Student: Which surface of the target does this nanobody cover?

Tutor: The target is an aldehyde dehydrogenase, possibly just one domain of it, and the site spans one side of a helix, nearby strands and several loops. All structures and binding effects here are computed from modelled interfaces, not measured.

Student: The target sequence is: MAYDIKMESRHTAKVACRLIPSASAIGTCASRRALDEAVEGIADKYEIGGDFTSTSVFYTVEFESDTSTELVSKAARDFTRWLAGRKDFCKA

The starting nanobody is: QVQLVESGGGLVQPGGSLRLSCAASGFTSGIFAMAWFRQAPGKEREGVSWLRILSGSTTYVDSVKDRFTISRHNANNTVYLQMNMLKPEDTAIYYCAASRRFISTKDPEKYAYWGQGTQVTVSS

Folding the sequences together gives this model.
């Protein structure tokens, strides 16, 4: 519940988060893979674009639609819900 | 369902030009990057050029910079590769690829959709 969604121009939403290495029971590479799969699954669900960038433990997840602010909003909320269920990520 | 169809390949003399087309069909939504890859005989497939659909951002491998131009026609779901000043080293099968990823698009593993390829041969 502590994640911010930043709505950008052109139907884009961003969510920033931070990996907590000491809380990653499966290892940081696997935590990153889990995040990647979550982003892909959510983007597929809404048929929108989704990807992320990272620097060290900091991640920025972006969703983008060519037509719908509502779909990117929903995707970002789904992603923050996924984050809230994890112990290995927190608010950036 | 989703199809990418390349065209425009052929035989051309060194210094010549070709324009490749990649027609995308069967998408209801969800493609945010398109790219050209190539594979020369006996070599691994390599990226050539990348286009982020919504922003229009383009990237090129160094060996084709200033000679190749990737572009998109907004009225069609078609991406082009204009190839100028062609060299024998550009001889390869050229593949169009598409992805829902748009920030990390240089990695071929991120491309879920591929065309069947079009041959480009540059020789005297």
């Amino acid at each position: 519940m502590a994640y911010d969604i930043k709505m950008e121009s052109r139907h884009t939403a961003k969510v920033a988060c931070r990996l907590i290495p000491s809380a990653s029971a499966i290892g940081t590479c696997a935590s990153r893979r889990a995040l990647d799969e979550a982003v892909e699954g959510i983007a597929d669900k809404y048929e929108i674009g989704g990807d992320f960038t990272s620097t060290s433990v900091f991640y920025t997840v972006e969703f983008e639609s060519d037509t719908s602010t509502e779909l990117v909003s929903k995707a970002a909320r789904d992603f923050t819900r996924w984050l809230a269920g994890r112990k290995d990520f927190c608010k950036a | 369902q989703v199809q990418l169809v390349e065209s425009g390949g052929g035989l051309v003399q060194p210094g010549g030009s070709l324009r490749l087309s990649c027609a995308a069909s069967g998408f209801t939504s969800g493609i945010f990057a398109m790219a050209w890859f190539r594979q020369a005989p006996g070599k691994e497939r390599e990226g050539v050029s990348w286009l982020r659909i919504l922003s229009g951002s383009t990237t090129y491998v160094d060996s084709v910079k200033d000679r190749f131009t990737i572009s998109r026609h907004n009225a069609n779901n078609t991406v082009y590769l204009q190839m100028n000043m062609l060299k024998p080293e550009d001889t390869a099968i050229y593949y169009c690829a598409a992805s829902r990823r748009f920030i990390s698009t240089k990695d071929p593993e991120k491309y879920a959709y591929w065309g069947q390829g079009t041959q480009v041969t540059v020789s005297s």

Numbering runs sequentially along each chain, with no antibody scheme. What does F32H+L54D+F102Y do to the binder?

Tutor: It changes one hydrophobic residue in each binding loop: Phe32 in CDR1, Leu54 in CDR2 and Phe102 in CDR3. The starting design has no reliable placement on the target, so their contacts are unknown. The mutant comes out behind in the prediction. Its placement is uncertain too, and the start remains the current lead.

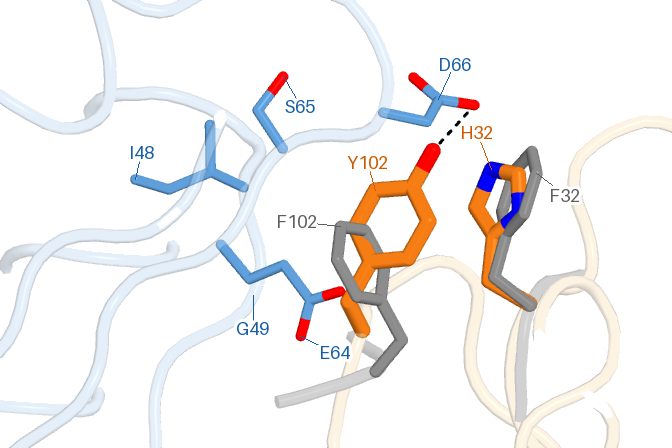
F102Y and F32H, with old side chains in gray, new ones in orange, and target Ile48, Gly49, Glu64, Ser65 and Asp66 in blue. Only one of the repeated predictions is pictured each time, with dashes for its possible hydrogen bonds; the description keeps to bonds found in a majority of the models.

Student: What about L54N+R101N+S104V?

Tutor: Leu54 changes along with Arg101 and Ser104 in CDR3, none with known partners. The prediction puts this mutant behind. It gives up a positive charge, but without a trustworthy pose no contact explains the loss.

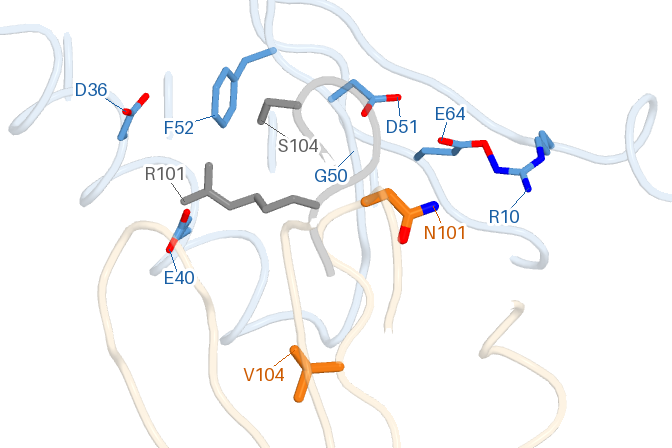
R101N and S104V, with target Arg10, Asp36, Glu40, Asp51 and Glu64.

Student: And R100Y alone?

Tutor: Arg100 is in CDR3, its contacts likewise undefined. Tyrosine comes out behind. The binder still finds no clear position, so lost charge is only a guess at the cause.

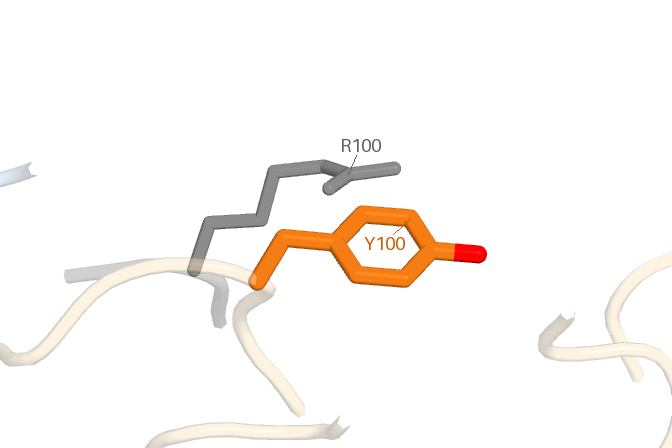
R100Y, with no target residue near enough to draw.

Student: How does L54Q+R100H+F102Y fare?

Tutor: These CDR2 and CDR3 positions still have no assignable partners. The mutant falls behind the start in the prediction. No dependable interface emerges, and the three effects cannot be separated.

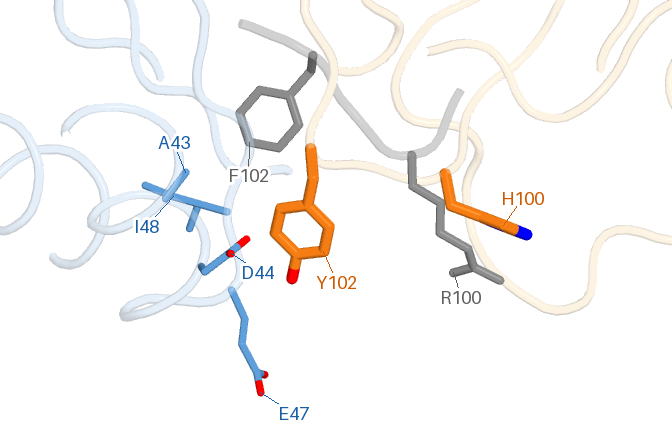
F102Y and R100H, with target Ala43, Asp44, Glu47 and Ile48.

Student: What happens with S57E?

Tutor: Ser57, a small CDR2 residue with no established contact, becomes acidic. The mutant comes out far ahead in the prediction and is now the current lead. The binder adopts a credible pose, yet Glu57 makes no lasting contact with the target. The contacts don't explain the gain, which may be an indirect effect on the loop.

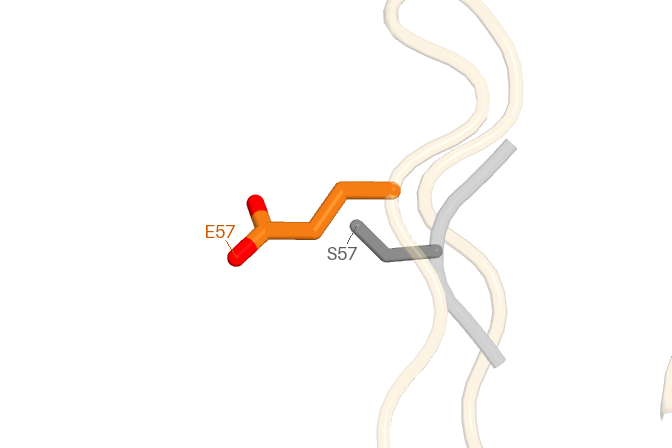
S57E, with no target residue close enough to show.

Student: With Glu57 kept, what does L54F+R101Y do?

Tutor: Binder Leu54 rests against target Glu64, Ser65 and Asp66, while binder Arg101 forms salt bridges with target Asp36, Glu40 and Asp51. This mutant lands far behind in the prediction, and its pose becomes unreliable. Tyrosine cannot replace arginine's charge among those carboxylates, which is a likely cause, though the bulkier Phe54 may contribute.

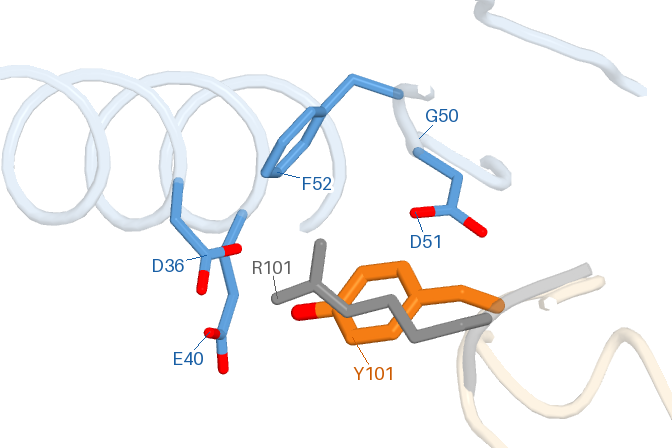
R101Y, with target Asp36, Glu40 and Asp51.

Student: And F102Y+S104Q?

Tutor: Binder Phe102 lies across target Gly49, Gly50, Asp51, Glu62 and Glu64, with a backbone hydrogen bond to Asp51. Binder Ser104 has no consistent partner. The pair comes out ahead in the prediction and joins Glu57 in the current lead.

The pose shifts. Tyr102 touches and hydrogen-bonds to target Glu40, and Gln104 meets target Asp51 with a backbone hydrogen bond. Binder Arg101 trades its salt bridge with target Asp36 for one with Asp44, which binder Arg100 releases. Binder Phe32 gains target Glu64 and Ser65, while binder Leu54 loses Ser65. Hydrogen-bond donors plausibly suit this acidic patch, but neither mutation can be credited alone.

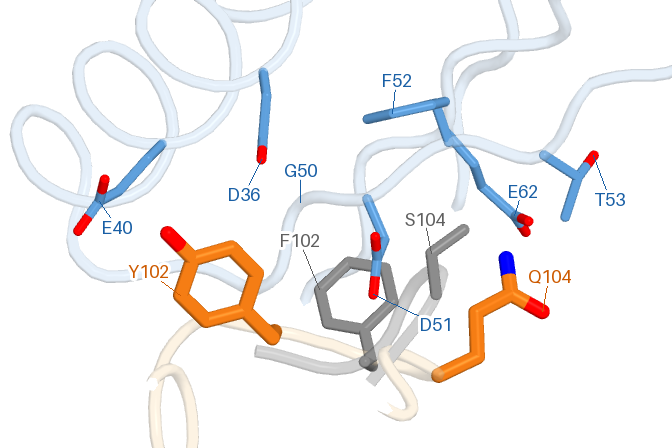
F102Y and S104Q, with target Asp36, Glu40, Asp51 and Glu62.

Student: What comes of F32W+Y102F+T105A?

Tutor: Binder Phe32 sits against target Ile48, Gly49, Glu64 and Ser65. Tyr102 bonds to target Glu40, and Thr105, also in CDR3, has a backbone hydrogen bond to target Asp51. The prediction leaves this mutant far behind.

In a shifted pose, Trp32 keeps only target Ile48 and Gly49, Phe102 returns to its earlier site, and Ala105 loses steady contact. Binder Arg101 loses a backbone hydrogen bond with target Gly50, and binder Ile103 leaves Gly49 and Gly50. The combination seems to unseat CDR3 from that strand.

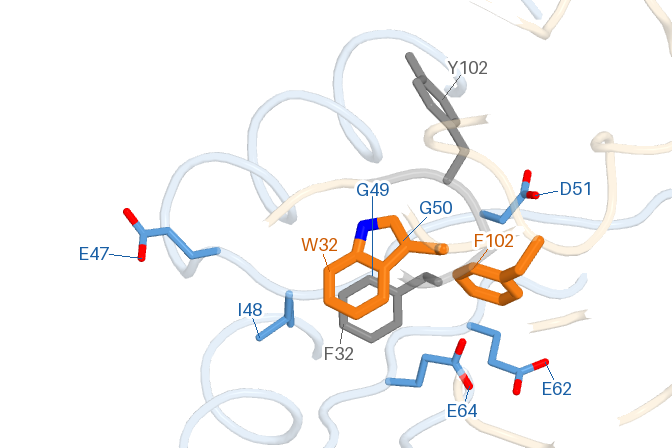
F32W and Y102F, with target Ile48, Gly49, Gly50, Asp51 and Glu64.

Student: How about L54Y+I103N+Q104R?

Tutor: Binder Leu54 touches target Arg10, Glu64 and Asp66, with a backbone hydrogen bond to Arg10. In CDR3, Ile103 covers target Gly49, Gly50, Asp51 and Glu64, and both it and Gln104 have backbone hydrogen bonds to Asp51. The mutant comes out far behind in the prediction, with no settled pose. Glycines leave a strand's backbone open to close packing, which isoleucine probably supplies better than asparagine, although the other mutations could also matter.

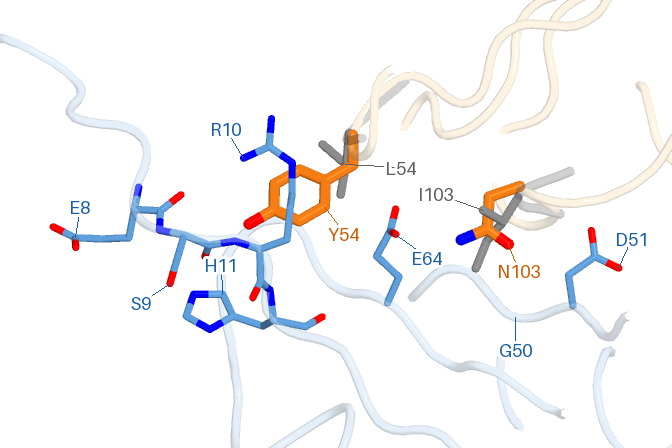
L54Y and I103N, with target Arg10, Gly50, Asp51 and Glu64.

Student: What does S55Q+P108E give?

Tutor: Ser55 in CDR2 only grazes target Arg10, and Pro108 in CDR3 has no stable contact. This mutant trails far behind in the prediction and cannot be placed reliably. Such sparse contacts explain little, though crowding at position 55 or altered loop shape is possible.

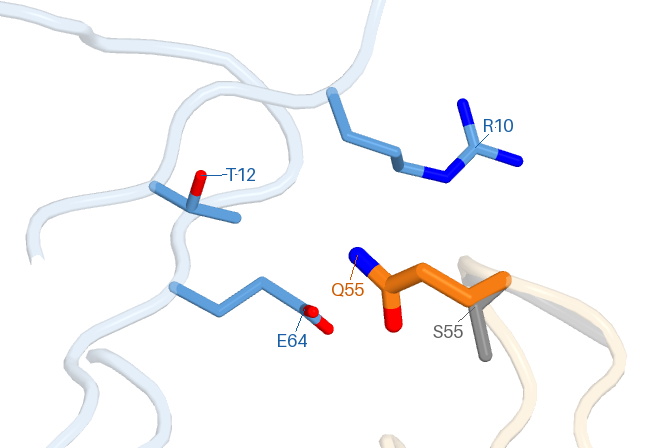
S55Q, with target Arg10, Thr12 and Glu64.

Student: And L54Y+Y102L?

Tutor: Binder Leu54 nestles among target Arg10, Glu64 and Asp66, and binder Tyr102 hydrogen-bonds to target Glu40. The prediction places the pair far behind. No convincing pose remains. Leucine lacks tyrosine's hydroxyl, and a ring at position 54 may be too large, so either could be responsible.

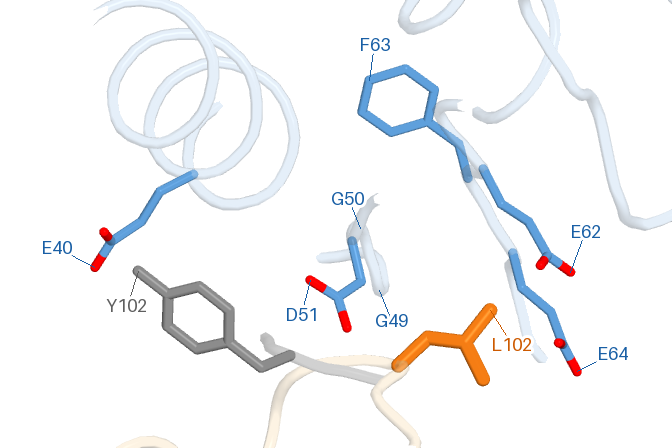
Y102L, with target Glu40, Gly50, Asp51, Glu62 and Glu64.

Student: What about S55R by itself?

Tutor: Binder Ser55 has just that light touch on target Arg10. Arginine comes out far behind in the prediction, and the pose is no longer dependable. It might repel target Arg10, but neutral glutamine also appears here in a losing mutant, so limited room would fit both cases.

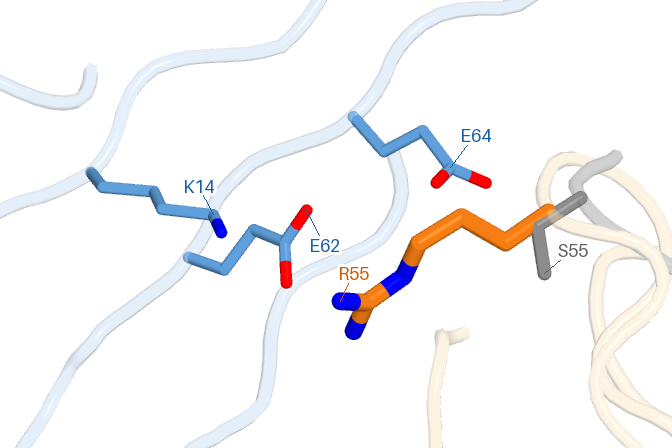
S55R, with target Lys14, Glu62 and Glu64.

Student: How does S99P+R100H+P108E do?

Tutor: All are in CDR3. Ser99 and Pro108 have no regular partners, and Arg100 merely brushes target Ile48. The mutant comes out ahead in the prediction, so all three mutations enter the current lead.

His100 hydrogen-bonds to target Asp44, while Pro99 and Glu108 make no steady contact. Binder Tyr102 gains a hydrogen bond to target Asp36 and contact with Asp51, and binder Phe32 lets go of target Ser65. The histidine bond may help, and proline may stiffen the loop, but neither effect is isolated. R100H and P108E each appear in an earlier losing mutant, so a failed combination need not condemn its parts.

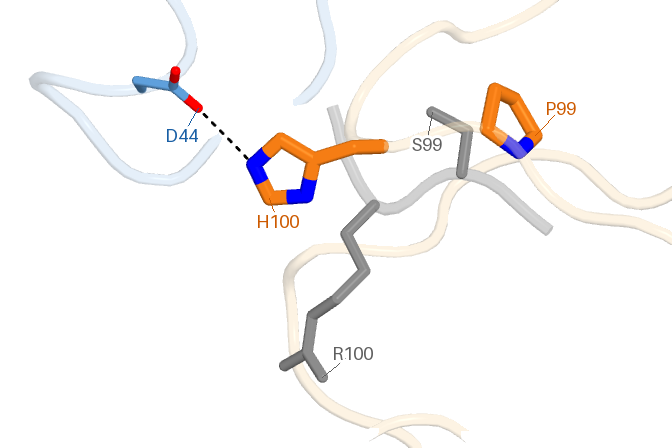
R100H and S99P, with target Asp44.

Student: What is the effect of R52N+R101E?

Tutor: Arg52 in CDR2 forms salt bridges with target Glu62 and Glu64, despite lying near the like-charged target Arg10. Binder Arg101 runs along target Ala43, Asp44 and Glu47, pairs with Asp44's charge and bonds backbone to backbone with Gly50. In the prediction this mutant drops far behind, losing its defined pose. Removing both positive charges and putting a carboxylate beside target Asp44 probably replaces attraction with repulsion.

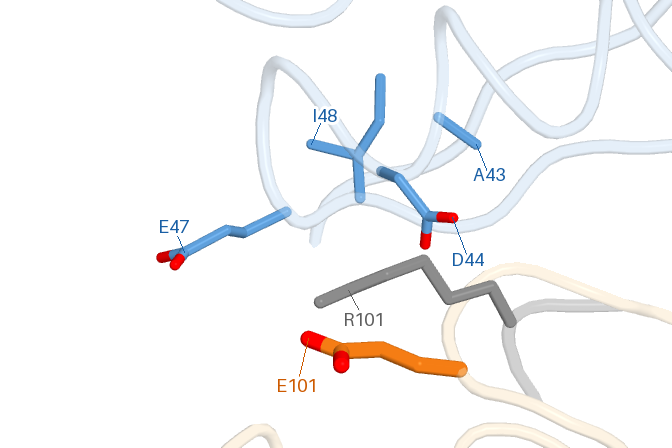
R101E, with target Ala43, Asp44, Glu47 and Ile48.

Student: And F32D+L54V?

Tutor: Binder Phe32 covers target Ile48, Gly49 and Glu64, and binder Leu54 meets target Arg10, Glu64, Ser65 and Asp66. The pair comes out far behind in the prediction, with an uncertain placement. Aspartate likely sacrifices packing and brings negative charge near target Glu64, while valine may lack leucine's reach.

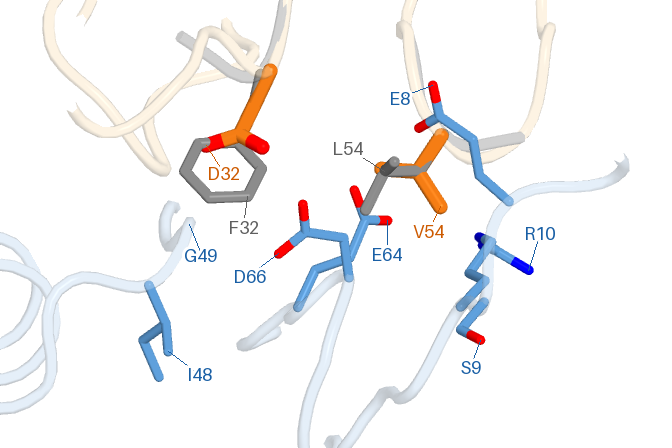
L54V and F32D, with target Arg10, Ile48, Gly49, Glu64 and Asp66.

Student: What does S29T do?

Tutor: Ser29 in CDR1 makes glancing contact with target Glu47. The mutant comes out about level in the prediction, so the current lead keeps serine. Thr29 rests more fully on Glu47, but its extra methyl group apparently adds little.

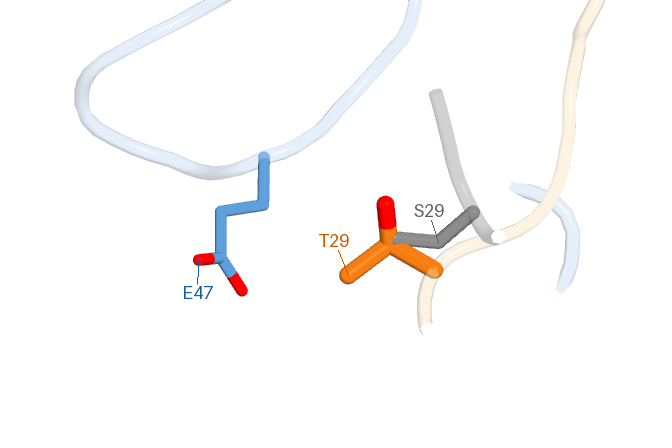
S29T, with target Glu47.

Student: How about S29R+R52H+R101N?

Tutor: Binder Ser29 skims target Glu47, binder Arg52 pairs with target Glu62 and Glu64, and binder Arg101 with target Asp44. The prediction has this mutant far behind, without a credible pose. Lost salt bridges are the likely reason, and a new arginine at position 29 does not make up the loss.

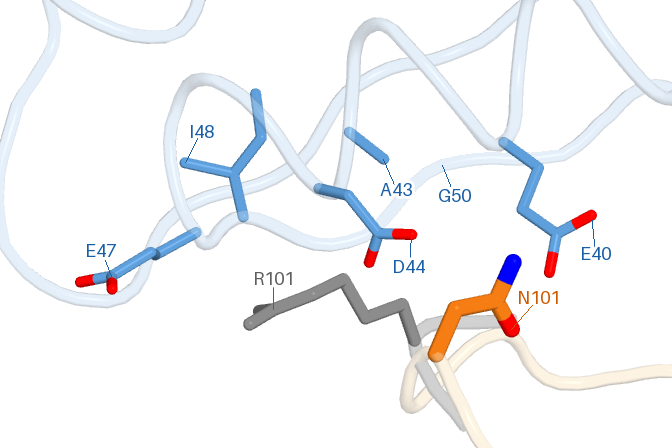
R101N, with target Glu40, Ala43, Asp44, Glu47 and Gly50.

Student: Which design is best overall?

Tutor: The one carrying S57E+S99P+R100H+F102Y+S104Q+P108E, which comes out far ahead of the start in the prediction and has a confidently modelled interface. Its sequence is: QVQLVESGGGLVQPGGSLRLSCAASGFTSGIFAMAWFRQAPGKEREGVSWLRILSGETTYVDSVKDRFTISRHNANNTVYLQMNMLKPEDTAIYYCAAPHRYIQTKDEEKYAYWGQGTQVTVSS

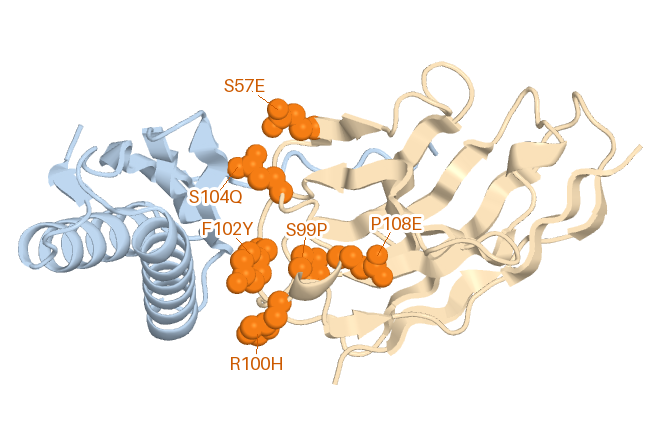
The whole final complex, with the target pale blue, the binder pale orange and side chains that differ from the start as orange spheres.

Student: So what does this target want from a binder?

Tutor: The predictions favor well-placed positive charges facing its acids: binder Arg52 at target Glu62 and Glu64, Arg101 at target Asp44, and Lys110 at target Asp36. They also favor hydrogen-bonding rings, with binder His100 at target Asp44 and Tyr102 at target Asp36. Binder Ile103, Gln104 and Thr105 hold target Asp51 through backbone hydrogen bonds, so CDR3 shape probably matters too.

Hydrophobic packing comes from binder Phe32 and Ile103 over the target's Ile48 to Gly50 stretch, and from binder Leu54 beside target Arg10 and Glu64. Every replacement of Leu54 belongs to a losing mutant, though none is tested alone. Binder Glu57 is worth keeping, even though no contact explains its predicted benefit.

The predictions disfavor a long side chain at binder position 55, and combinations that remove Arg52 or Arg101, replace Phe32, or pull CDR3 away from the target's Gly49 to Asp51 strand.